Antibody mutations against an LprI N-terminal domain-containing protein

Target, a lysozyme inhibitor LprI N-terminal domain-containing protein from Burkholderiaceae: MNEPRNHRVGRCLRLALIAAIAFGSVPAQAASFDCNRARLPDEKAICASRQLSELDVEMSVRFQMMMGLVAMGTRGDMGEEQQAWLSARKKCAANQTCLLAAYRQRIQTLKNEYAQLASRGPF
Starting antibody Fv, heavy and light variable domains: VH: EVQLVESGGGLVQPGGSLRLSCAASGFTFSDYDMVWVRQAPGKGLEWVAFINDDGSNKYYADTMKGRFTISRDNSKNTLYLQMNSLRAEDTAVYYCTRDTDYIYMFDVWGQGTLVTVSS VL: DIQMTQSPSSLSASVGDRVTITCSASSSVRRVYWYQQKPGKSPKPWIYRTSNLQSGVPSRFSGSGSGTDFTLTISSLQPEDFATYYCQHQDFFTATFGQGTKVEIK

Residues are numbered sequentially along each chain. The site on the target combines helical surface with a loop at Val70, Ala71 and Met72. It offers greasy side chains (Met72, Met78, Leu117), acids (Asp77, Glu80, Glu81) and bases (Arg75, Arg120). In the starting design, heavy Phe50 and Phe106 pack against target Met72, light Phe92 sits among target Val70, Met78 and Leu117, and light Arg30, Arg31 and Arg49 face the acids.

Every structure and every outcome here is computed, not measured, so any predicted gain or loss in binding may turn out to be mistaken. Each round mutates the parent, meaning the best design so far.

Q: Round 1 changes two loops of the starting design: heavy Tyr104 to Ile in CDR-H3 and light Phe92 to Tyr in CDR-L3. How does the pair compare with the parent?

A: The pair is less likely to bind, by the model, and the parent stays. Heavy Tyr104 packs on target Met72, Gly73 and Gly76; Ile104 loses Met72 and reaches Asp77. Light Tyr92 keeps its backbone hydrogen bonds to Ala71 and Thr74 but gives up packing on Val70 and Met78. A polar hydroxyl may suit that greasy pocket poorly, though the pose also shifts and the two mutations cannot be separated.

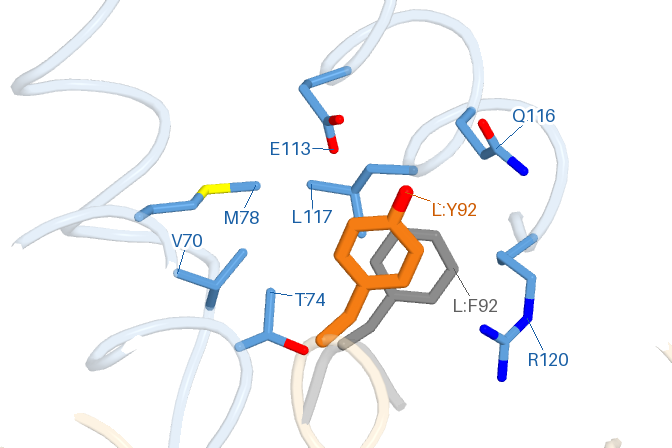
Light Phe92 to Tyr, with the old side chain in gray, the new one in orange and target residues, including Val70, Met78, Leu117 and Arg120, in blue; the old binder is laid onto the new pose. Each close-up shows one of several predicted models, with close polar atoms joined by dashes; the text goes by what most predictions agree on, which may be fewer bonds.

Q: Round 2 makes one mutation, light Arg30 to Tyr in CDR-L1. What happens when this residue beside the target's acids changes?

A: It is strongly disfavored by the calculation, so Arg30 stays. In the parent, Arg30 packs on target Asp77 and forms a salt bridge with Glu81. With Tyr30 the model finds no dependable placement, so there are no new contacts to read. A likely reason is charge: Tyr cannot replace the positive group that faces these acids.

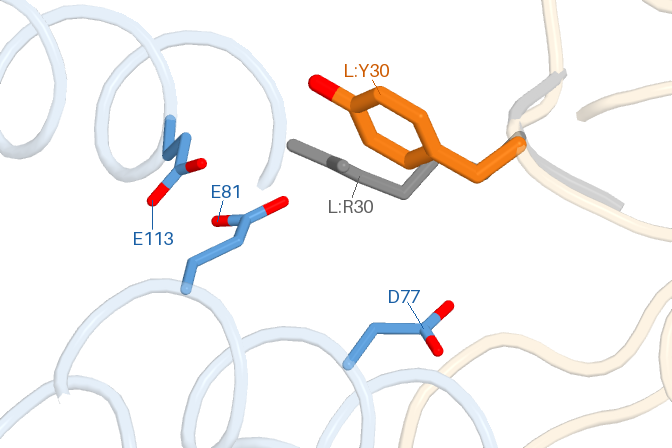
Light Arg30 to Tyr near target Asp77, Glu81 and Glu113, with the variant laid onto the earlier design's pose.

Q: Round 3 takes heavy Asn57 to Lys in CDR-H2, near target Gly68. Does the longer, charged side chain help or hurt?

A: The mutation is favored by the calculation, and Lys57 joins the parent. Asn57 has only a faint contact with target Gly68, whereas the Lys57 side chain hydrogen-bonds to the backbone of Val70. Its extra length probably allows this. The new charge lies close to target Arg75, a like charge, which is a possible cost.

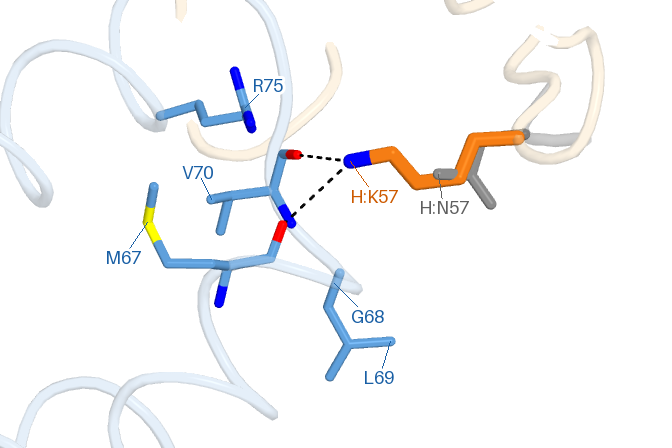
Heavy Asn57 to Lys, shown with target Met67, Gly68, Leu69, Val70 and Arg75.

Q: Round 4 pairs heavy Tyr104 to Leu in CDR-H3 with light Arg30 to Lys in CDR-L1. Is the combination an improvement?

A: By the model, this version is less likely to bind, and neither mutation is kept. Heavy Tyr104 packs on target Met72, Gly73 and Gly76, while Leu104 has only a marginal contact with Glu80. Light Lys30 still forms salt bridges, now with Glu81 and Glu113, but loses the one with Asp77, which light Arg49 picks up. Since the acids remain paired, the lost packing at 104 may matter more, but the round does not isolate it.

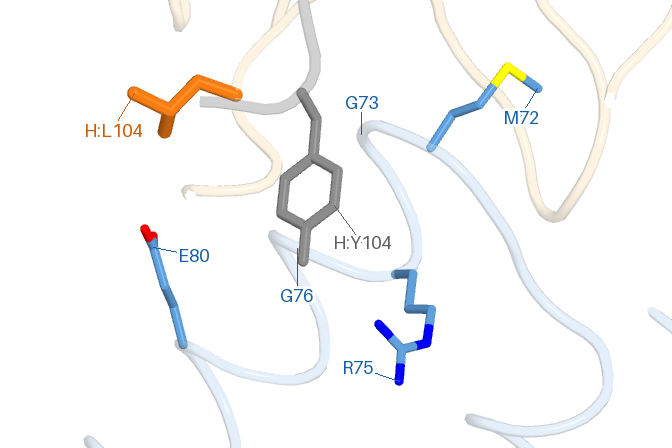
Heavy Tyr104 to Leu, shown with target Met72, Gly73, Arg75, Gly76 and Glu80.

Q: Round 5 replaces light Phe93 with Gln in CDR-L3, where the parent's ring packs on target Leu117 and Phe123. What does a polar side chain do there?

A: It is more likely to bind, by the model, and Gln93 is carried forward. Gln93 still packs on both Leu117 and Phe123, and its side chain adds a hydrogen bond to the backbone of target Leu69. The probable benefit is that polar gain at no loss of listed packing.

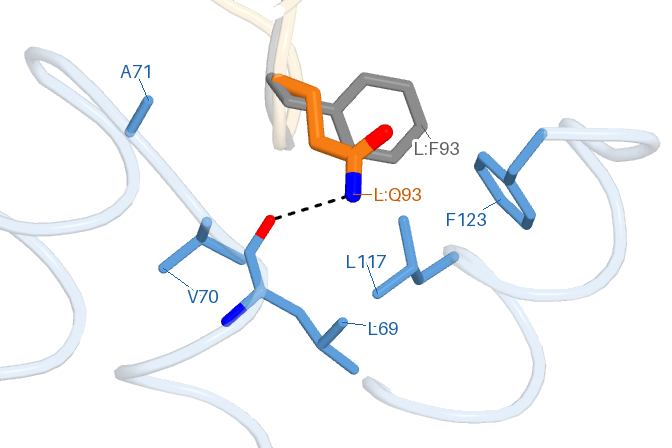
Light Phe93 to Gln, shown with target Leu69, Val70, Ala71, Leu117 and Phe123, the old binder laid onto the new pose.

Q: Round 6 returns to CDR-L3 with light Phe92 to Leu, one greasy side chain for another. Is Leu an adequate stand-in?

A: The swap is disfavored by the calculation, and Phe92 remains. Leu92 keeps packing on target Val70, Gln116, Leu117 and Arg120, along with its backbone hydrogen bonds, but loses Thr74 and Met78. Elsewhere, light Asp1 gains a salt bridge with Arg120 and heavy Lys57 loses a hydrogen bond to the backbone of Met67. Leu is smaller and has no ring, so it probably fills the pocket less well.

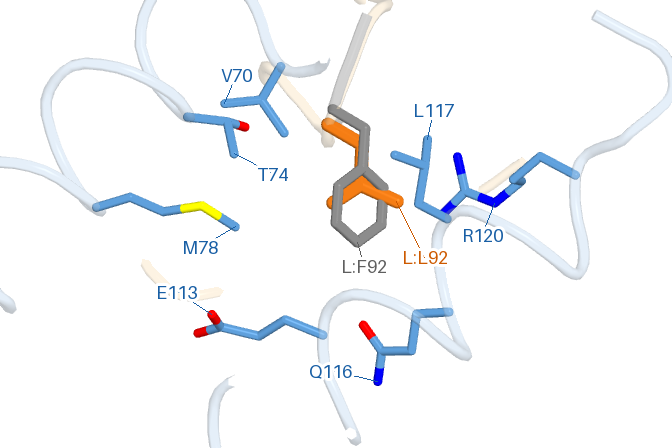
Light Phe92 to Leu, shown with target Val70, Thr74, Met78, Leu117 and Arg120.

Q: Round 7 takes heavy Asp31 to Ser in CDR-H1, removing a negative charge near target Arg8 and Arg11. Does the charge matter?

A: The calculation sees essentially no difference, so the parent is unchanged. Asp31 makes only slight contact with the two arginines, and Ser31 makes no steady contact at all. Opposite charges should attract, but here there seems to be little interaction to lose.

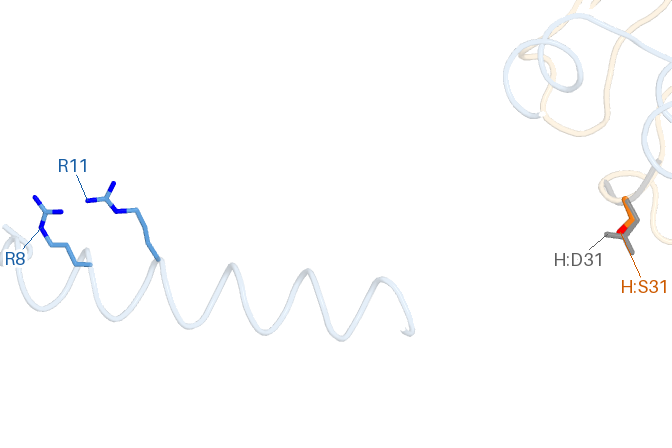
Heavy Asp31 to Ser, shown with target Arg8 and Arg11.

Q: Round 8 combines heavy Phe50 to Asn in CDR-H2 with light Asp91 to Tyr in CDR-L3. How does this double mutant fare?

A: It is far less likely to bind, by the model, and both mutations are dropped. In the parent, heavy Phe50 packs on target Ala71 and Met72, and light Asp91 forms a salt bridge with Arg120. The variant has no trustworthy pose. Asn is a poor greasy replacement and Tyr lacks the acid's charge, so either change could contribute; the round cannot say which dominates.

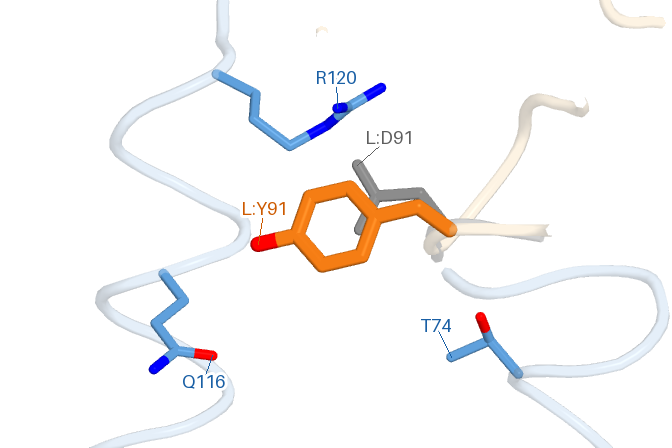
Light Asp91 to Tyr, shown with target Thr74, Gln116 and Arg120.

Q: Round 9 mutates heavy Asp33 to Ala in CDR-H1 and heavy Phe50 to Thr in CDR-H2. Can the design absorb both?

A: This pair is heavily disfavored by the calculation, and the parent stands. Asp33 has no steady target contact to lose, whereas Phe50 packs on target Ala71 and Met72. Again the variant's placement is too uncertain to interpret. The loss of a large greasy ring at 50 is a plausible cause, but an indirect effect of Ala33 is not excluded.

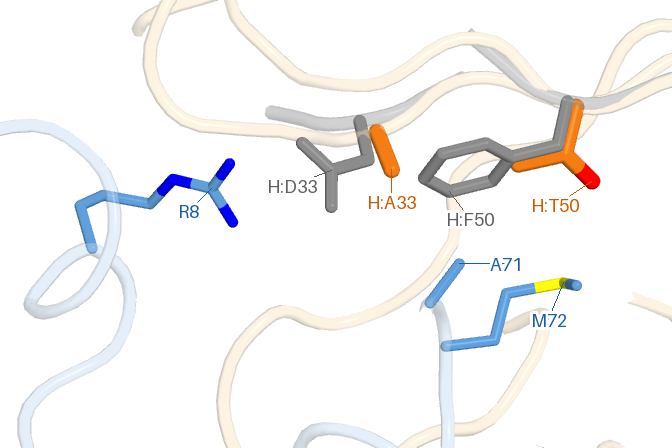
Heavy Phe50 to Thr and Asp33 to Ala near target Arg8, Ala71 and Met72, with the variant laid onto the earlier design's pose.

Q: Round 10 changes two neighbors in CDR-L3, light Phe92 to Glu and light Gln93 to Tyr. What becomes of the loop's grip?

A: By the model, binding becomes far less likely, and neither mutation is kept. The parent's Phe92 packs on target Val70, Met78 and Leu117, while the Gln93 side chain hydrogen-bonds to the backbone of Leu69. No reliable pose replaces these contacts. A charged Glu among greasy residues is a likely problem, though Tyr93 may share the blame.

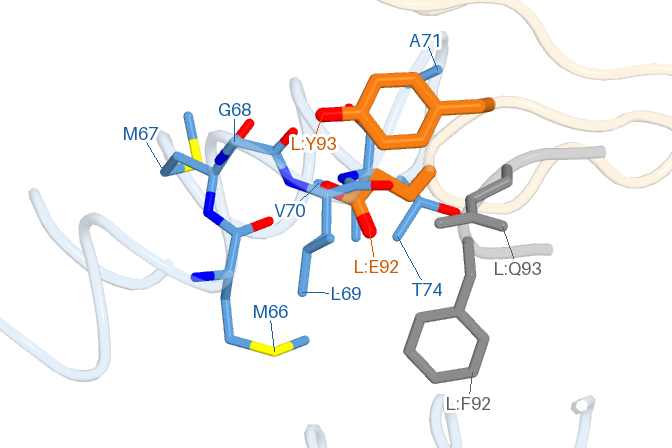
Light Phe92 to Glu and Gln93 to Tyr near target Met66, Leu69, Val70, Ala71 and Thr74, with the variant laid onto the earlier design's pose.

Q: Round 11 puts two glycines into CDR-H3, heavy Asp99 to Gly and heavy Tyr104 to Gly. What follows from stripping both side chains?

A: The double mutant is favored by the calculation and becomes the parent. Asp99 gives up packing on target Met72, and Gly104 keeps only light contact with Met72 and Gly73; light Ala95 also leaves Met72. In return, heavy Asp101 packs on Arg75, heavy Tyr102 packs on Met67, and heavy Lys57 gains a hydrogen bond to the backbone of Gly68. Smaller residues may let the loop resettle, but the credit cannot be divided between them.

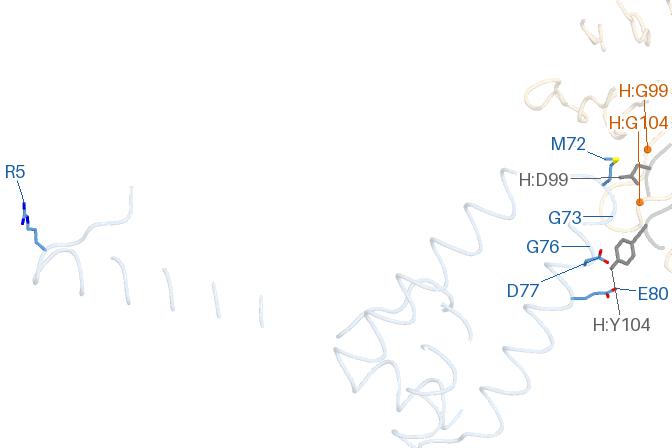
Heavy Tyr104 to Gly and Asp99 to Gly, shown with target Met72, Gly73, Gly76, Asp77 and Glu80.

Q: Round 12 cuts heavy Tyr59 back to Ala in CDR-H2. How much does this side chain contribute?

A: Without it, the design is less likely to bind, by the model, so Tyr59 stays. Its side chain hydrogen-bonds to the backbone of target Leu69 and packs on Ala71; Ala59 has no steady contact. Light Gln90, Phe92 and Gln93 each lose a packing contact too. Ala is probably too small and nonpolar to do either of Tyr59's jobs.

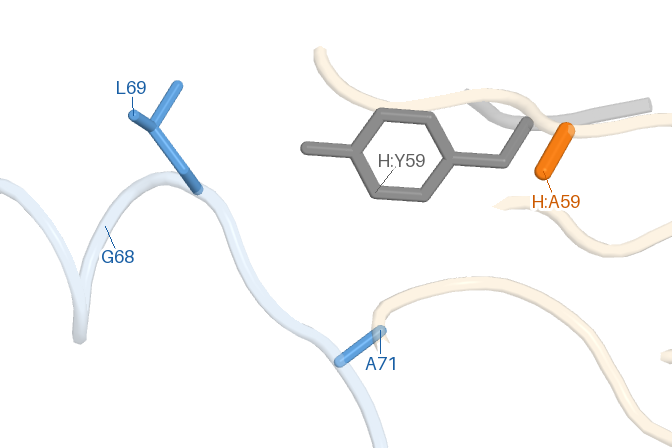
Heavy Tyr59 to Ala, shown with target Gly68, Leu69 and Ala71.

Q: Round 13 removes the side chain at light Phe92 altogether, mutating it to Gly. Can the backbone hold on alone?

A: The mutation is disfavored by the calculation, and Phe92 is retained. Gly92 keeps the backbone hydrogen bonds to target Ala71 and Thr74 but loses all packing on Met66, Val70, Met78, Gln116, Leu117 and Arg120. Small gains by light Gln90 and Asp91 do not make up for it. The ring itself therefore appears to matter.

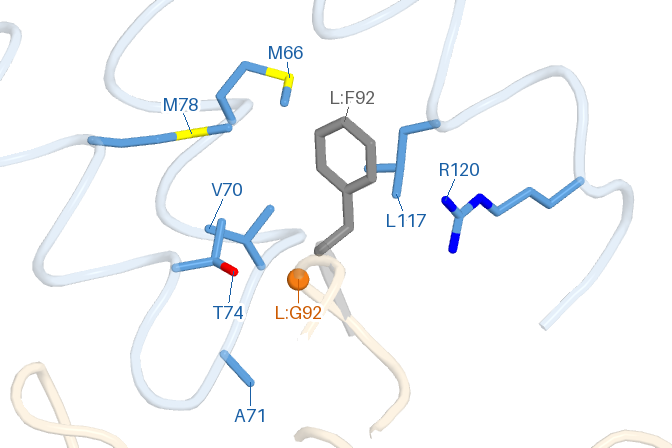
Light Phe92 to Gly, shown with target Met66, Val70, Met78, Leu117 and Arg120.

Q: Round 14 makes two conservative mutations, heavy Phe50 to Met in CDR-H2 and light Arg49 to Lys in CDR-L2. Are these close substitutes good enough?

A: Together they are less likely to bind, by the model, and the parent holds. Light Lys49 keeps both salt bridges, to target Asp77 and Glu80. Heavy Met50 keeps Met72 but loses Ala71, and the side chains of heavy Lys57 and Tyr59 lose hydrogen bonds to the backbones of Val70 and Leu69. Losing the ring at 50 is the likelier cause, though the pair is not separated.

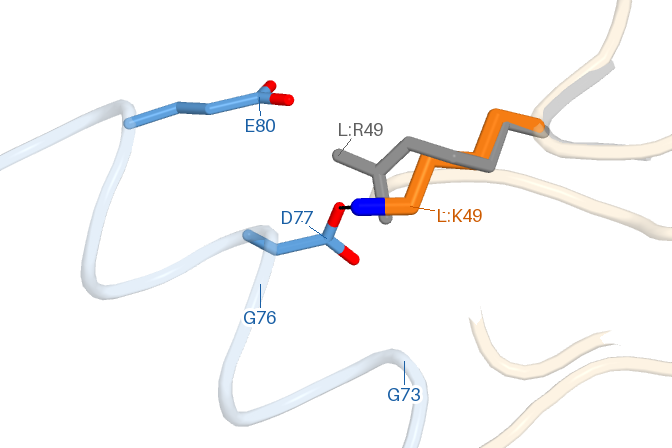
Light Arg49 to Lys, shown with target Gly73, Gly76, Asp77 and Glu80.

The best design overall is the parent from round 11, carrying heavy Asn57 to Lys, Asp99 to Gly and Tyr104 to Gly, and light Phe93 to Gln. By the model it is far more likely to bind than the starting design.

Final antibody Fv, heavy and light variable domains: VH: EVQLVESGGGLVQPGGSLRLSCAASGFTFSDYDMVWVRQAPGKGLEWVAFINDDGSKKYYADTMKGRFTISRDNSKNTLYLQMNSLRAEDTAVYYCTRGTDYIGMFDVWGQGTLVTVSS VL: DIQMTQSPSSLSASVGDRVTITCSASSSVRRVYWYQQKPGKSPKPWIYRTSNLQSGVPSRFSGSGSGTDFTLTISSLQPEDFATYYCQHQDFQTATFGQGTKVEIK

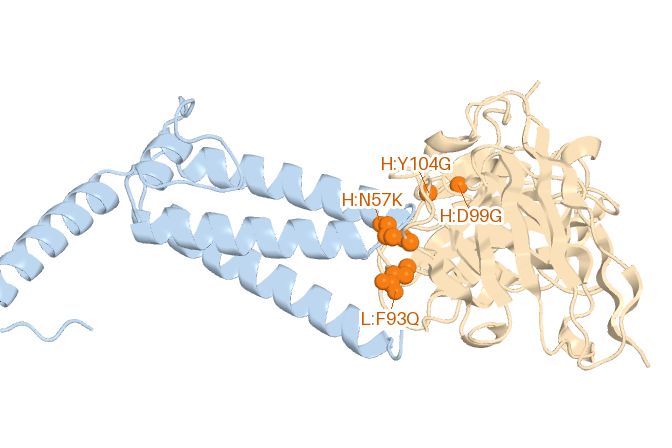
The whole final complex, with the target in pale blue, the binder in pale orange and the side chains that differ from the start as orange spheres.

What does this target want from a binder? The predictions favor a large aromatic ring at light 92, set among Val70, Met78 and Leu117: Leu and Gly each do worse alone, and Tyr and Glu appear only in losing pairs. Heavy 50 also seems to need Phe against Ala71 and Met72, although Asn, Thr and Met were all tested alongside other mutations. Heavy 59 favors Tyr, which both packs and hydrogen-bonds.

Facing Asp77, Glu80 and Glu81, the light chain should stay positive. Arg30 is clearly preferred to Tyr; Lys at 30 or 49 keeps salt bridges, but its own effect is unresolved. An acid at light 91 suits Arg120, with the evidence against Tyr again coming from a pair.

Side chains that reach the target's backbone around Leu69 and Val70 are favored, as with heavy Lys57 and light Gln93. In CDR-H3, glycines at 99 and 104 are favored together, while Ile and Leu at 104 occur only in losing pairs. Heavy 31 tolerates Ser. Above all, the predictions advise against shrinking the ring at light 92 or removing the positive charge at light 30.